Side-chain preferences of a minibinder against a PCP reductase family protein

The target is a PCP reductase family protein from an Omnitrophica bacterium, or possibly one domain of it.

Target sequence: MTDSPKVNADFPWDSDAAAKFQEMLRRMPVFARPMAERPVARKAEQLAVAGGQSAVSVRYLIDAFFEVTPFGFHGPMMTDMEAVGLDYRSFGHPRDYTRG

The binder is a helical miniprotein of 78 residues.

Starting design: PASLKELKKAFKELVKELKELFKEKGLEEEIDELVSWLRRQFKRIVSFAKKGKDYESGIKKIKGIREGFLEFFKKLKD

Predicted starting complex, target first:
Amino acid sequence: MTDSPKVNADFPWDSDAAAKFQEMLRRMPVFARPMAERPVARKAEQLAVAGGQSAVSVRYLIDAFFEVTPFGFHGPMMTDMEAVGLDYRSFGHPRDYTRG
Amino acid sequence: PASLKELKKAFKELVKELKELFKEKGLEEEIDELVSWLRRQFKRIVSFAKKGKDYESGIKKIKGIREGFLEFFKKLKD
Repeated sequence: MTDSPKVNADFPWDSDAAAKFQEMLRRMPVFARPMAERPVARKAEQLAVAGGQSAVSVRYLIDAFFEVTPFGFHGPMMTDMEAVGLDYRSFGHPRDYTRG
Repeated sequence: PASLKELKKAFKELVKELKELFKEKGLEEEIDELVSWLRRQFKRIVSFAKKGKDYESGIKKIKGIREGFLEFFKKLKD
């Protein structure tokens, strides 16, 4: 058990999750990337730790994106996830376009 | 029922509003990238609306993007 909930460079990521995270960031406007990269990574690591995991898998990356991303951007986010192969539906996130 | 013409109008108004907001926030140099990104999202929205014959849902997505940028600027302030 870690000393506290934390985000750190030493917490490992599954290689597929890390690669898909970078693909998601590349699809964002450059001016927005700094506001997403660190908060999403931090949340994904926190969720993985809370789930008793030793690494960030795709599931936690997806959950982190949904938690961190403003609701109005969920539509563009989900479309990008589909493009990079992040199967958010299999992890309980339905596609709902009525609000954004 | 909403139409493609109404969806285009909503997008044009969004672009105008966000360009002015970016200028107000000192992000004039980012406006070209903003417009490019908005146009990419609009193409996606139009494609989905045509397939589903549901332009009202497209207008709601335009409004969602506006709300997303308002929240984005709240976070920058913090």

The site on the target includes a largely hydrophobic stretch from Pro29 to Met35, a second surface from Pro70 to Thr79, and a more polar C-terminal loop from Arg95 to Gly100. The binder meets it mainly with its second and third helices. All structures and outcomes described here are computed, not measured. Each mutant changes one binder residue in the running best, which is initially the starting design.

The first mutant, Phe69→Ser, replaces a ring on helix 3 that rests against the target's Phe31 and Phe73. Its predicted affinity trails that of the running best. Serine only grazes Phe73, and the binder's Glu30 also loses contact with Phe31. A small polar group probably leaves these two aromatic rings poorly covered.

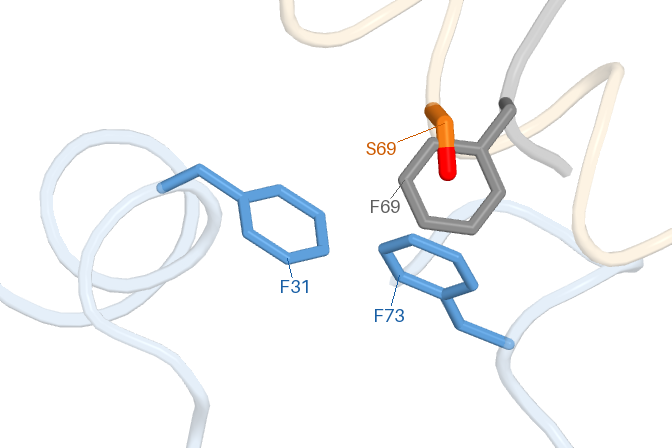
Phe69→Ser beside target Phe31 and Phe73, with the old side chain in gray, the new one in orange and target residues in blue. Here and below, any dashes link polar atoms that lie close in one sampled model; a bond that most other predictions lack is treated as absent in the text.

Gln41→Asp alters a helix 2 residue that lies against the target's Pro76. Checked in silico, it looks like a severe downgrade. No reliable binding arrangement emerges, so new contacts cannot be described. One plausible explanation is that a short, charged side chain is costly to bury against proline, where the longer, neutral glutamine fits.

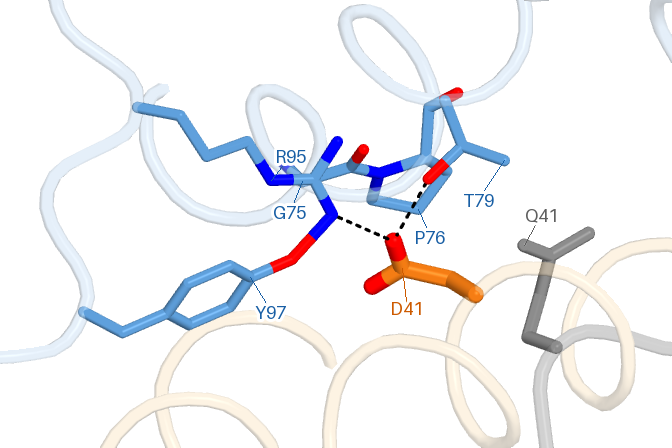
Gln41→Asp, with target Pro76, Thr79 and Tyr97.

Gly64→Tyr adds a ring on helix 3 where glycine just brushes the target's Gly72. The probable effect on binding is neutral, and glycine stays. Tyrosine contacts target Phe71, Arg99 and Gly100 and hydrogen-bonds to the Arg99 backbone, while the binder's Phe48 gains contact with Tyr97. Why these additions bring no benefit is unclear.

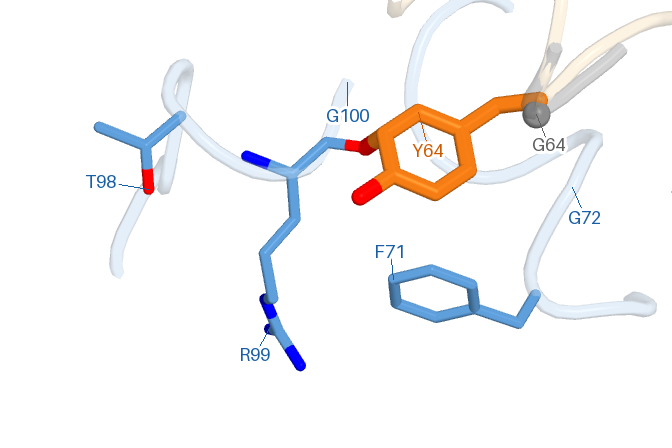
Gly64→Tyr, with target Phe71, Gly72, Arg99 and Gly100.

Leu34→Tyr enlarges a helix 2 residue in marginal contact with the target's Phe31. The modeled complex suggests that it loosens binding. Tyrosine lies against target Pro29 and Phe31 and hydrogen-bonds to the Ala32 backbone, but the binder's Phe69 loses its hold on Phe31. The new ring may displace a more valuable contact than any it makes.

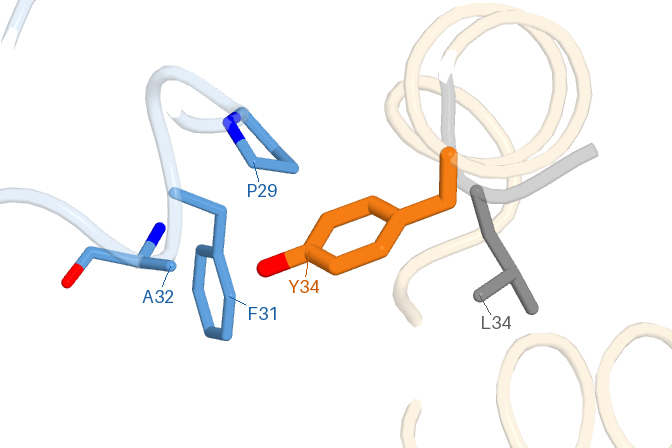
Leu34→Tyr, with target Pro29, Phe31 and Ala32.

Ile65→Glu changes a helix 3 residue that lightly touches the target's Gly72 and Phe73. The affinity predicted for this mutant falls far below that of the running best. The binder can no longer be placed on the target with confidence. The surroundings are nonpolar, and a carboxylate there would probably shed water without finding a compensating partner.

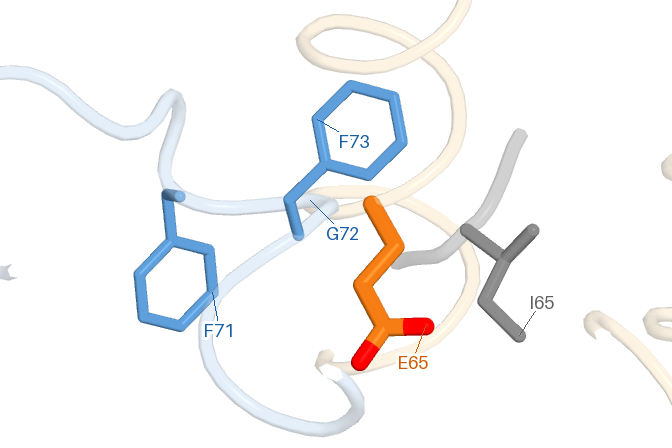
Ile65→Glu, with target Phe71, Gly72 and Phe73.

Gly64→Asp returns to the glycine that skims the target's Gly72. In silico it looks like an upgrade, and it becomes the running best. Aspartate makes fuller contact with Gly72, although the binder's Lys61 no longer lies against target Tyr97. The binder's Arg44 also moves away from the like-charged target Arg27. Closer packing and reduced repulsion may both contribute, as may the suitability of an acid near the target's arginine-bearing C-terminal loop.

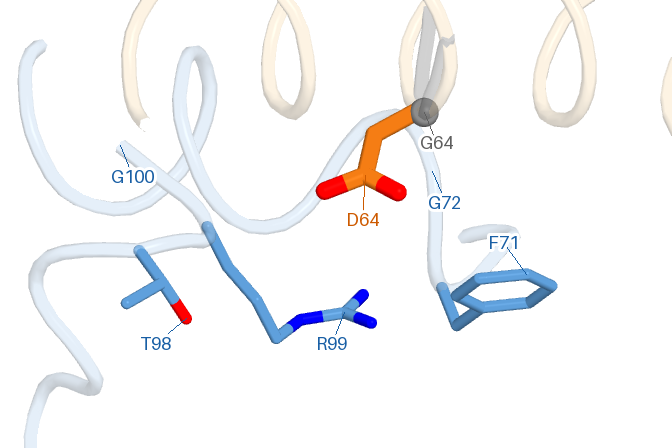
Gly64→Asp, with target Gly72, Arg99 and Gly100.

On this Asp64 background, Lys61→Arg replaces a helix 3 lysine that hydrogen-bonds to the backbone of the target's Tyr97. The prediction is a probable impairment, so lysine is kept. Arginine loses that bond and brings its positive charge close to target Arg95. Although the substitution conserves charge, it appears to trade a useful interaction for a repulsive one.

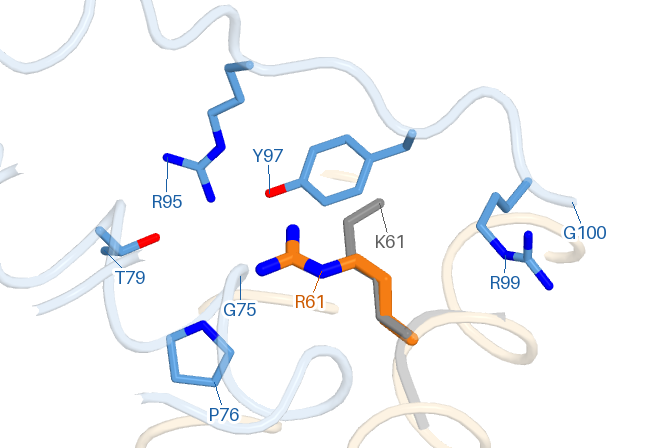
Lys61→Arg, with target Arg95, Tyr97 and Arg99.

Asp64→Trp exchanges the aspartate resting on the target's Gly72 for the largest aromatic side chain. The model suggests that binding loosens greatly. Tryptophan contacts target Phe71 and Tyr97 instead of Gly72. Size alone is an incomplete explanation, since tyrosine is tolerated in place of glycine; the loss of the acid and the shape of the indole may both matter.

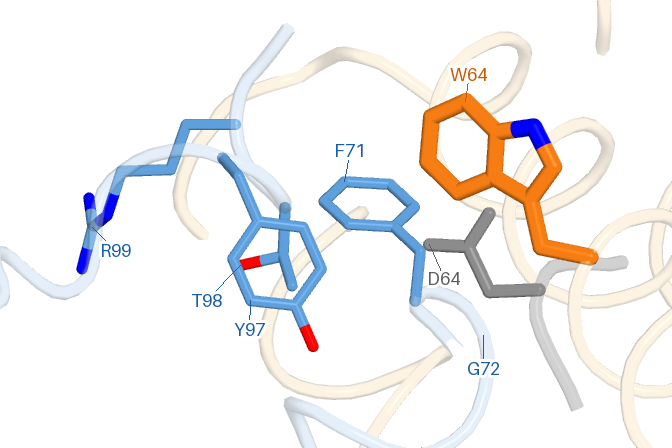
Asp64→Trp, with target Phe71, Gly72 and Tyr97.

Ile65→Leu swaps one isomer for another at a position that, in the running best, contacts the target's Pro76. The computed affinity exceeds that of the running best, and Leu65 is carried forward with Asp64. Leucine keeps Pro76 and also engages target Phe73. Because it branches one carbon farther from the backbone, it probably fills the space between these rings better, and it is also well suited to a helix.

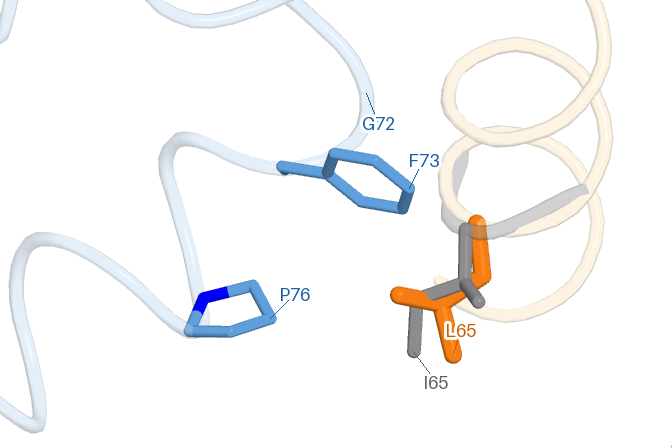
Ile65→Leu, with target Gly72, Phe73 and Pro76.

Asp64→Trp is next tested alongside Leu65, again removing an aspartate that sits against the target's Gly72. By computation it looks like a downgrade, though a less severe one than before. This time tryptophan contacts target Gly72 as well as Phe71. Retaining Gly72 may soften the penalty, but on both backgrounds added nonpolar surface seems not to replace what aspartate offers.

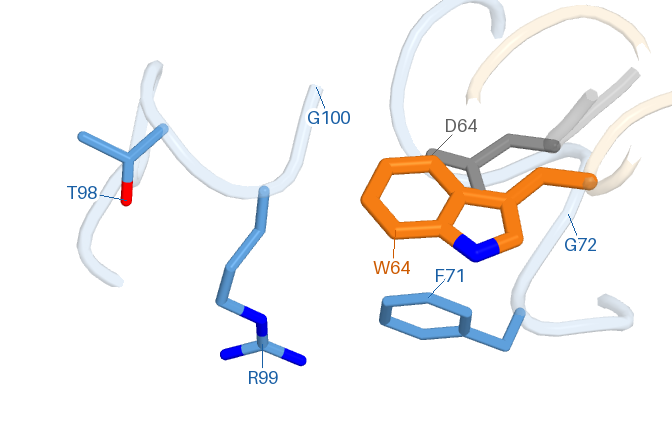
Asp64→Trp on the Leu65 background, with target Phe71, Gly72 and Arg99.

Glu30→Phe alters a helix 2 residue lying against the target's Phe31. Predicted binding is about unchanged, and glutamate remains. Phenylalanine touches the same target ring and gains no other partner. The position may be peripheral enough that the methylene groups of glutamate already supply the useful contact.

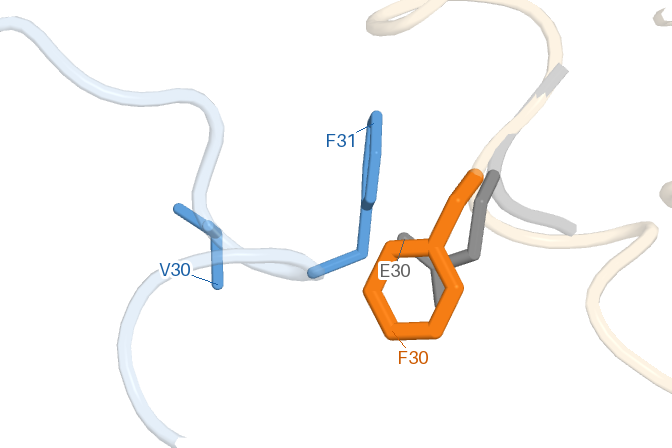
Glu30→Phe, with target Val30 and Phe31.

Phe69→Met puts a flexible hydrophobic chain in place of the ring that contacts the target's Phe31 and Phe73. The modeled complex points to weaker binding. Methionine reaches both residues, so the identity of the contacts does not explain the loss. A flat, rigid ring probably fits its aromatic neighbors better and gives up less conformational freedom on binding.

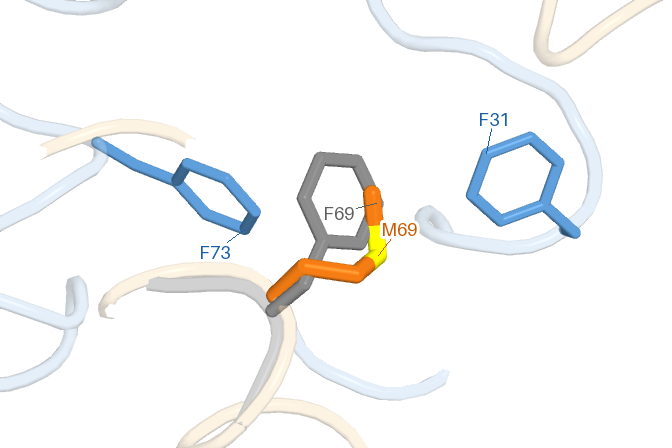
Phe69→Met, with target Phe31 and Phe73.

Lys75→Gln changes a residue near the end of helix 3 that, in the running best, hydrogen-bonds to the backbone of the target's Val68. Its predicted affinity roughly equals that of the running best, which keeps lysine. Glutamine makes only glancing contact with target Met35, Val68 and Pro70. The lost hydrogen bond may be worth little because water competes for it at the rim of the interface.

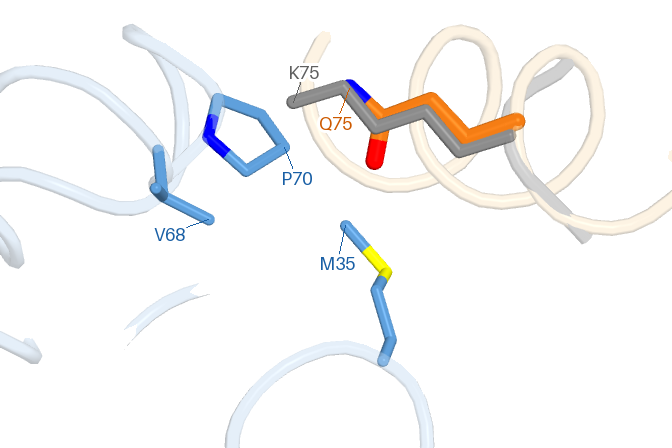
Lys75→Gln, with target Met35, Val68 and Pro70.

Lys60→Gln removes a charge from a helix 3 residue that only brushes the target's Thr98. In silico it makes little difference, and it is not adopted. Glutamine has no consistent contact with the target, which suggests that this position contributes little on the present background.

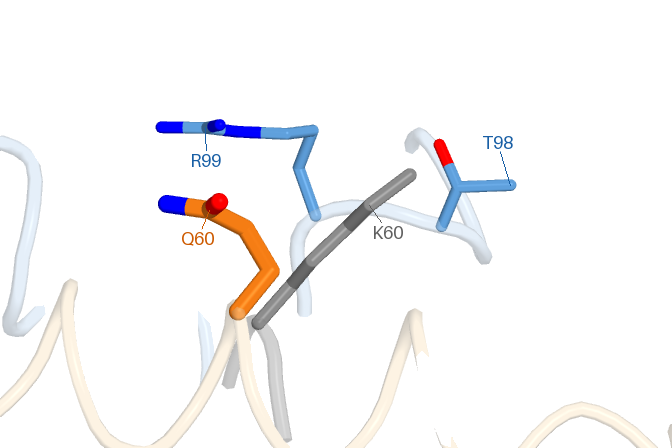
Lys60→Gln, with target Thr98 and Arg99.

Leu65→Ser shortens the side chain seated against the target's Phe73 and Pro76. The predicted result is a major impairment. As with glutamate here, no dependable bound structure is obtained. Serine is uncharged, so the shared cause is probably the loss of hydrophobic filling, with a polar group left in a nonpolar setting.

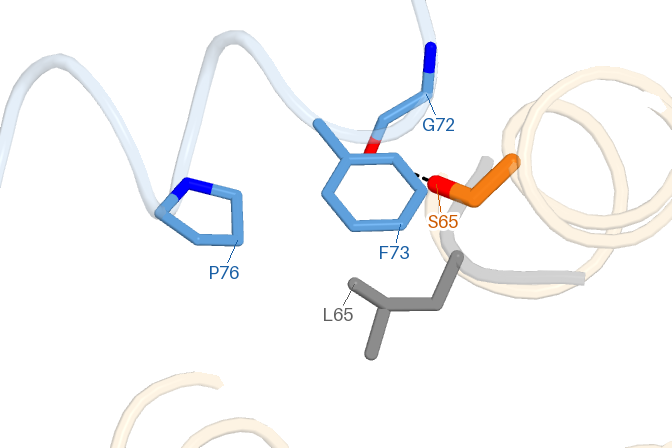
Leu65→Ser, with target Gly72, Phe73 and Pro76.

Arg44→Tyr replaces a helix 2 arginine that contacts the target's Thr79 and forms a salt bridge with its Asp80. The modeled complex suggests tighter binding, and the mutant becomes the running best. Tyrosine keeps Thr79 and gives up the salt bridge. Elsewhere, the binder's Ser57 and Lys61 gain contact with target Thr98 and its Lys60 with Arg99, while its Asp64 leaves Gly72. The benefit may therefore be partly indirect, with the target's C-terminal loop settling against helix 3.

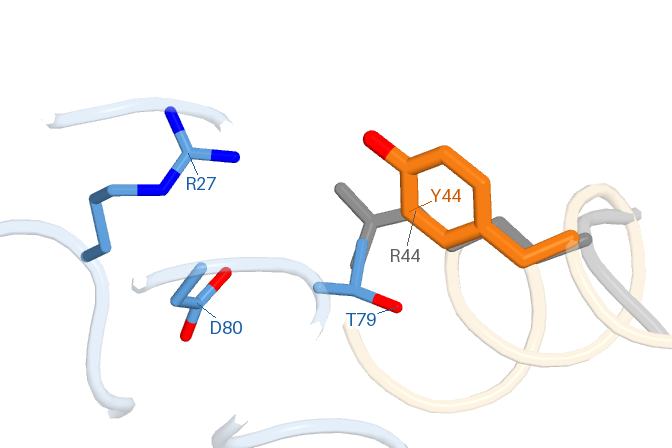
Arg44→Tyr, with target Arg27, Thr79 and Asp80.

With Tyr44 in place, Phe69→Ala reduces the ring against the target's Phe31 and Phe73 to a methyl group. Predicted affinity trails that of the running best by a wide margin. Alanine scarcely reaches Phe73. The binder's Asp64 regains target Gly72, but its Lys60 and Asp64 lose Arg99 and its Lys61 loses Thr98. Together with the serine and methionine mutants, this suggests that the ring anchors helix 3, with effects extending beyond its immediate neighbors.

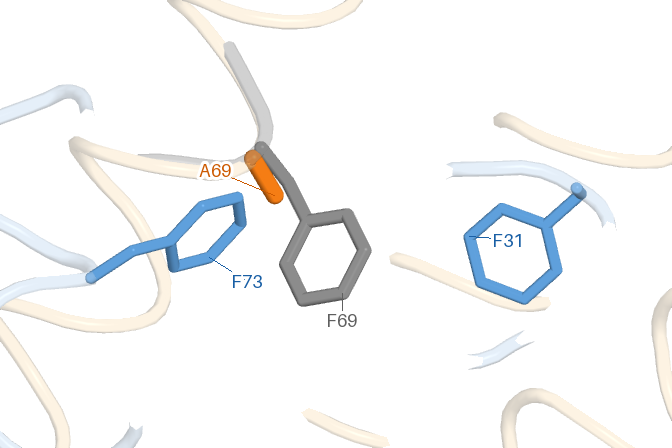
Phe69→Ala, with target Phe31 and Phe73.

The best design overall carries Gly64→Asp, Ile65→Leu and Arg44→Tyr. It is predicted to bind far better than the starting design, and its interface is modeled with confidence.

Final design: PASLKELKKAFKELVKELKELFKEKGLEEEIDELVSWLRRQFKYIVSFAKKGKDYESGIKKIKDLREGFLEFFKKLKD

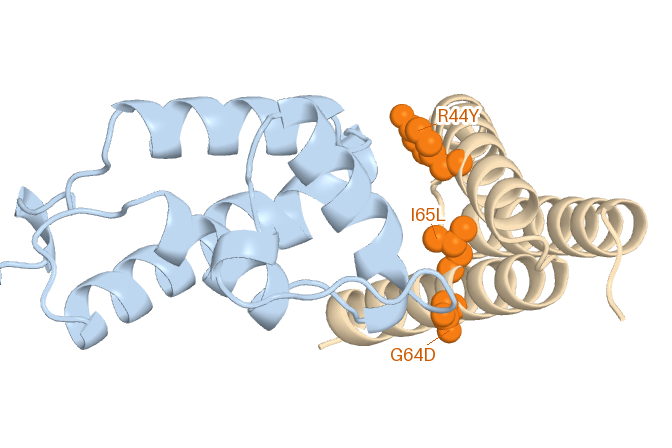
The whole final complex, with the target in pale blue, the binder in pale orange and the side chains that differ from the start as orange spheres.

The predictions favor a closely fitted hydrophobic center. The target's Phe31, Phe73 and Pro76 are best served by phenylalanine at binder position 69 and leucine at 65, with glutamine preferred to aspartate at 41 and leucine to tyrosine at 34. The binder's Phe22, Glu33, Trp37, Phe72 and Leu76 extend the interface over the target's Pro29 to Met35 stretch, although their importance is untested.

Around this center, the predictions favor tyrosine at binder position 44 against target Thr79, lysine at 61 against target Tyr97, and aspartate at 64, which in the final model forms a salt bridge with target Arg99 and a hydrogen bond to the Gly100 backbone. Binder positions 30, 60 and 75 tolerate the one substitution tried at each. The changes to avoid, on this computed evidence, are polar or charged groups at 65, loss of the ring at 69, aspartate at 41, tyrosine at 34, arginine at 61 and tryptophan at 64.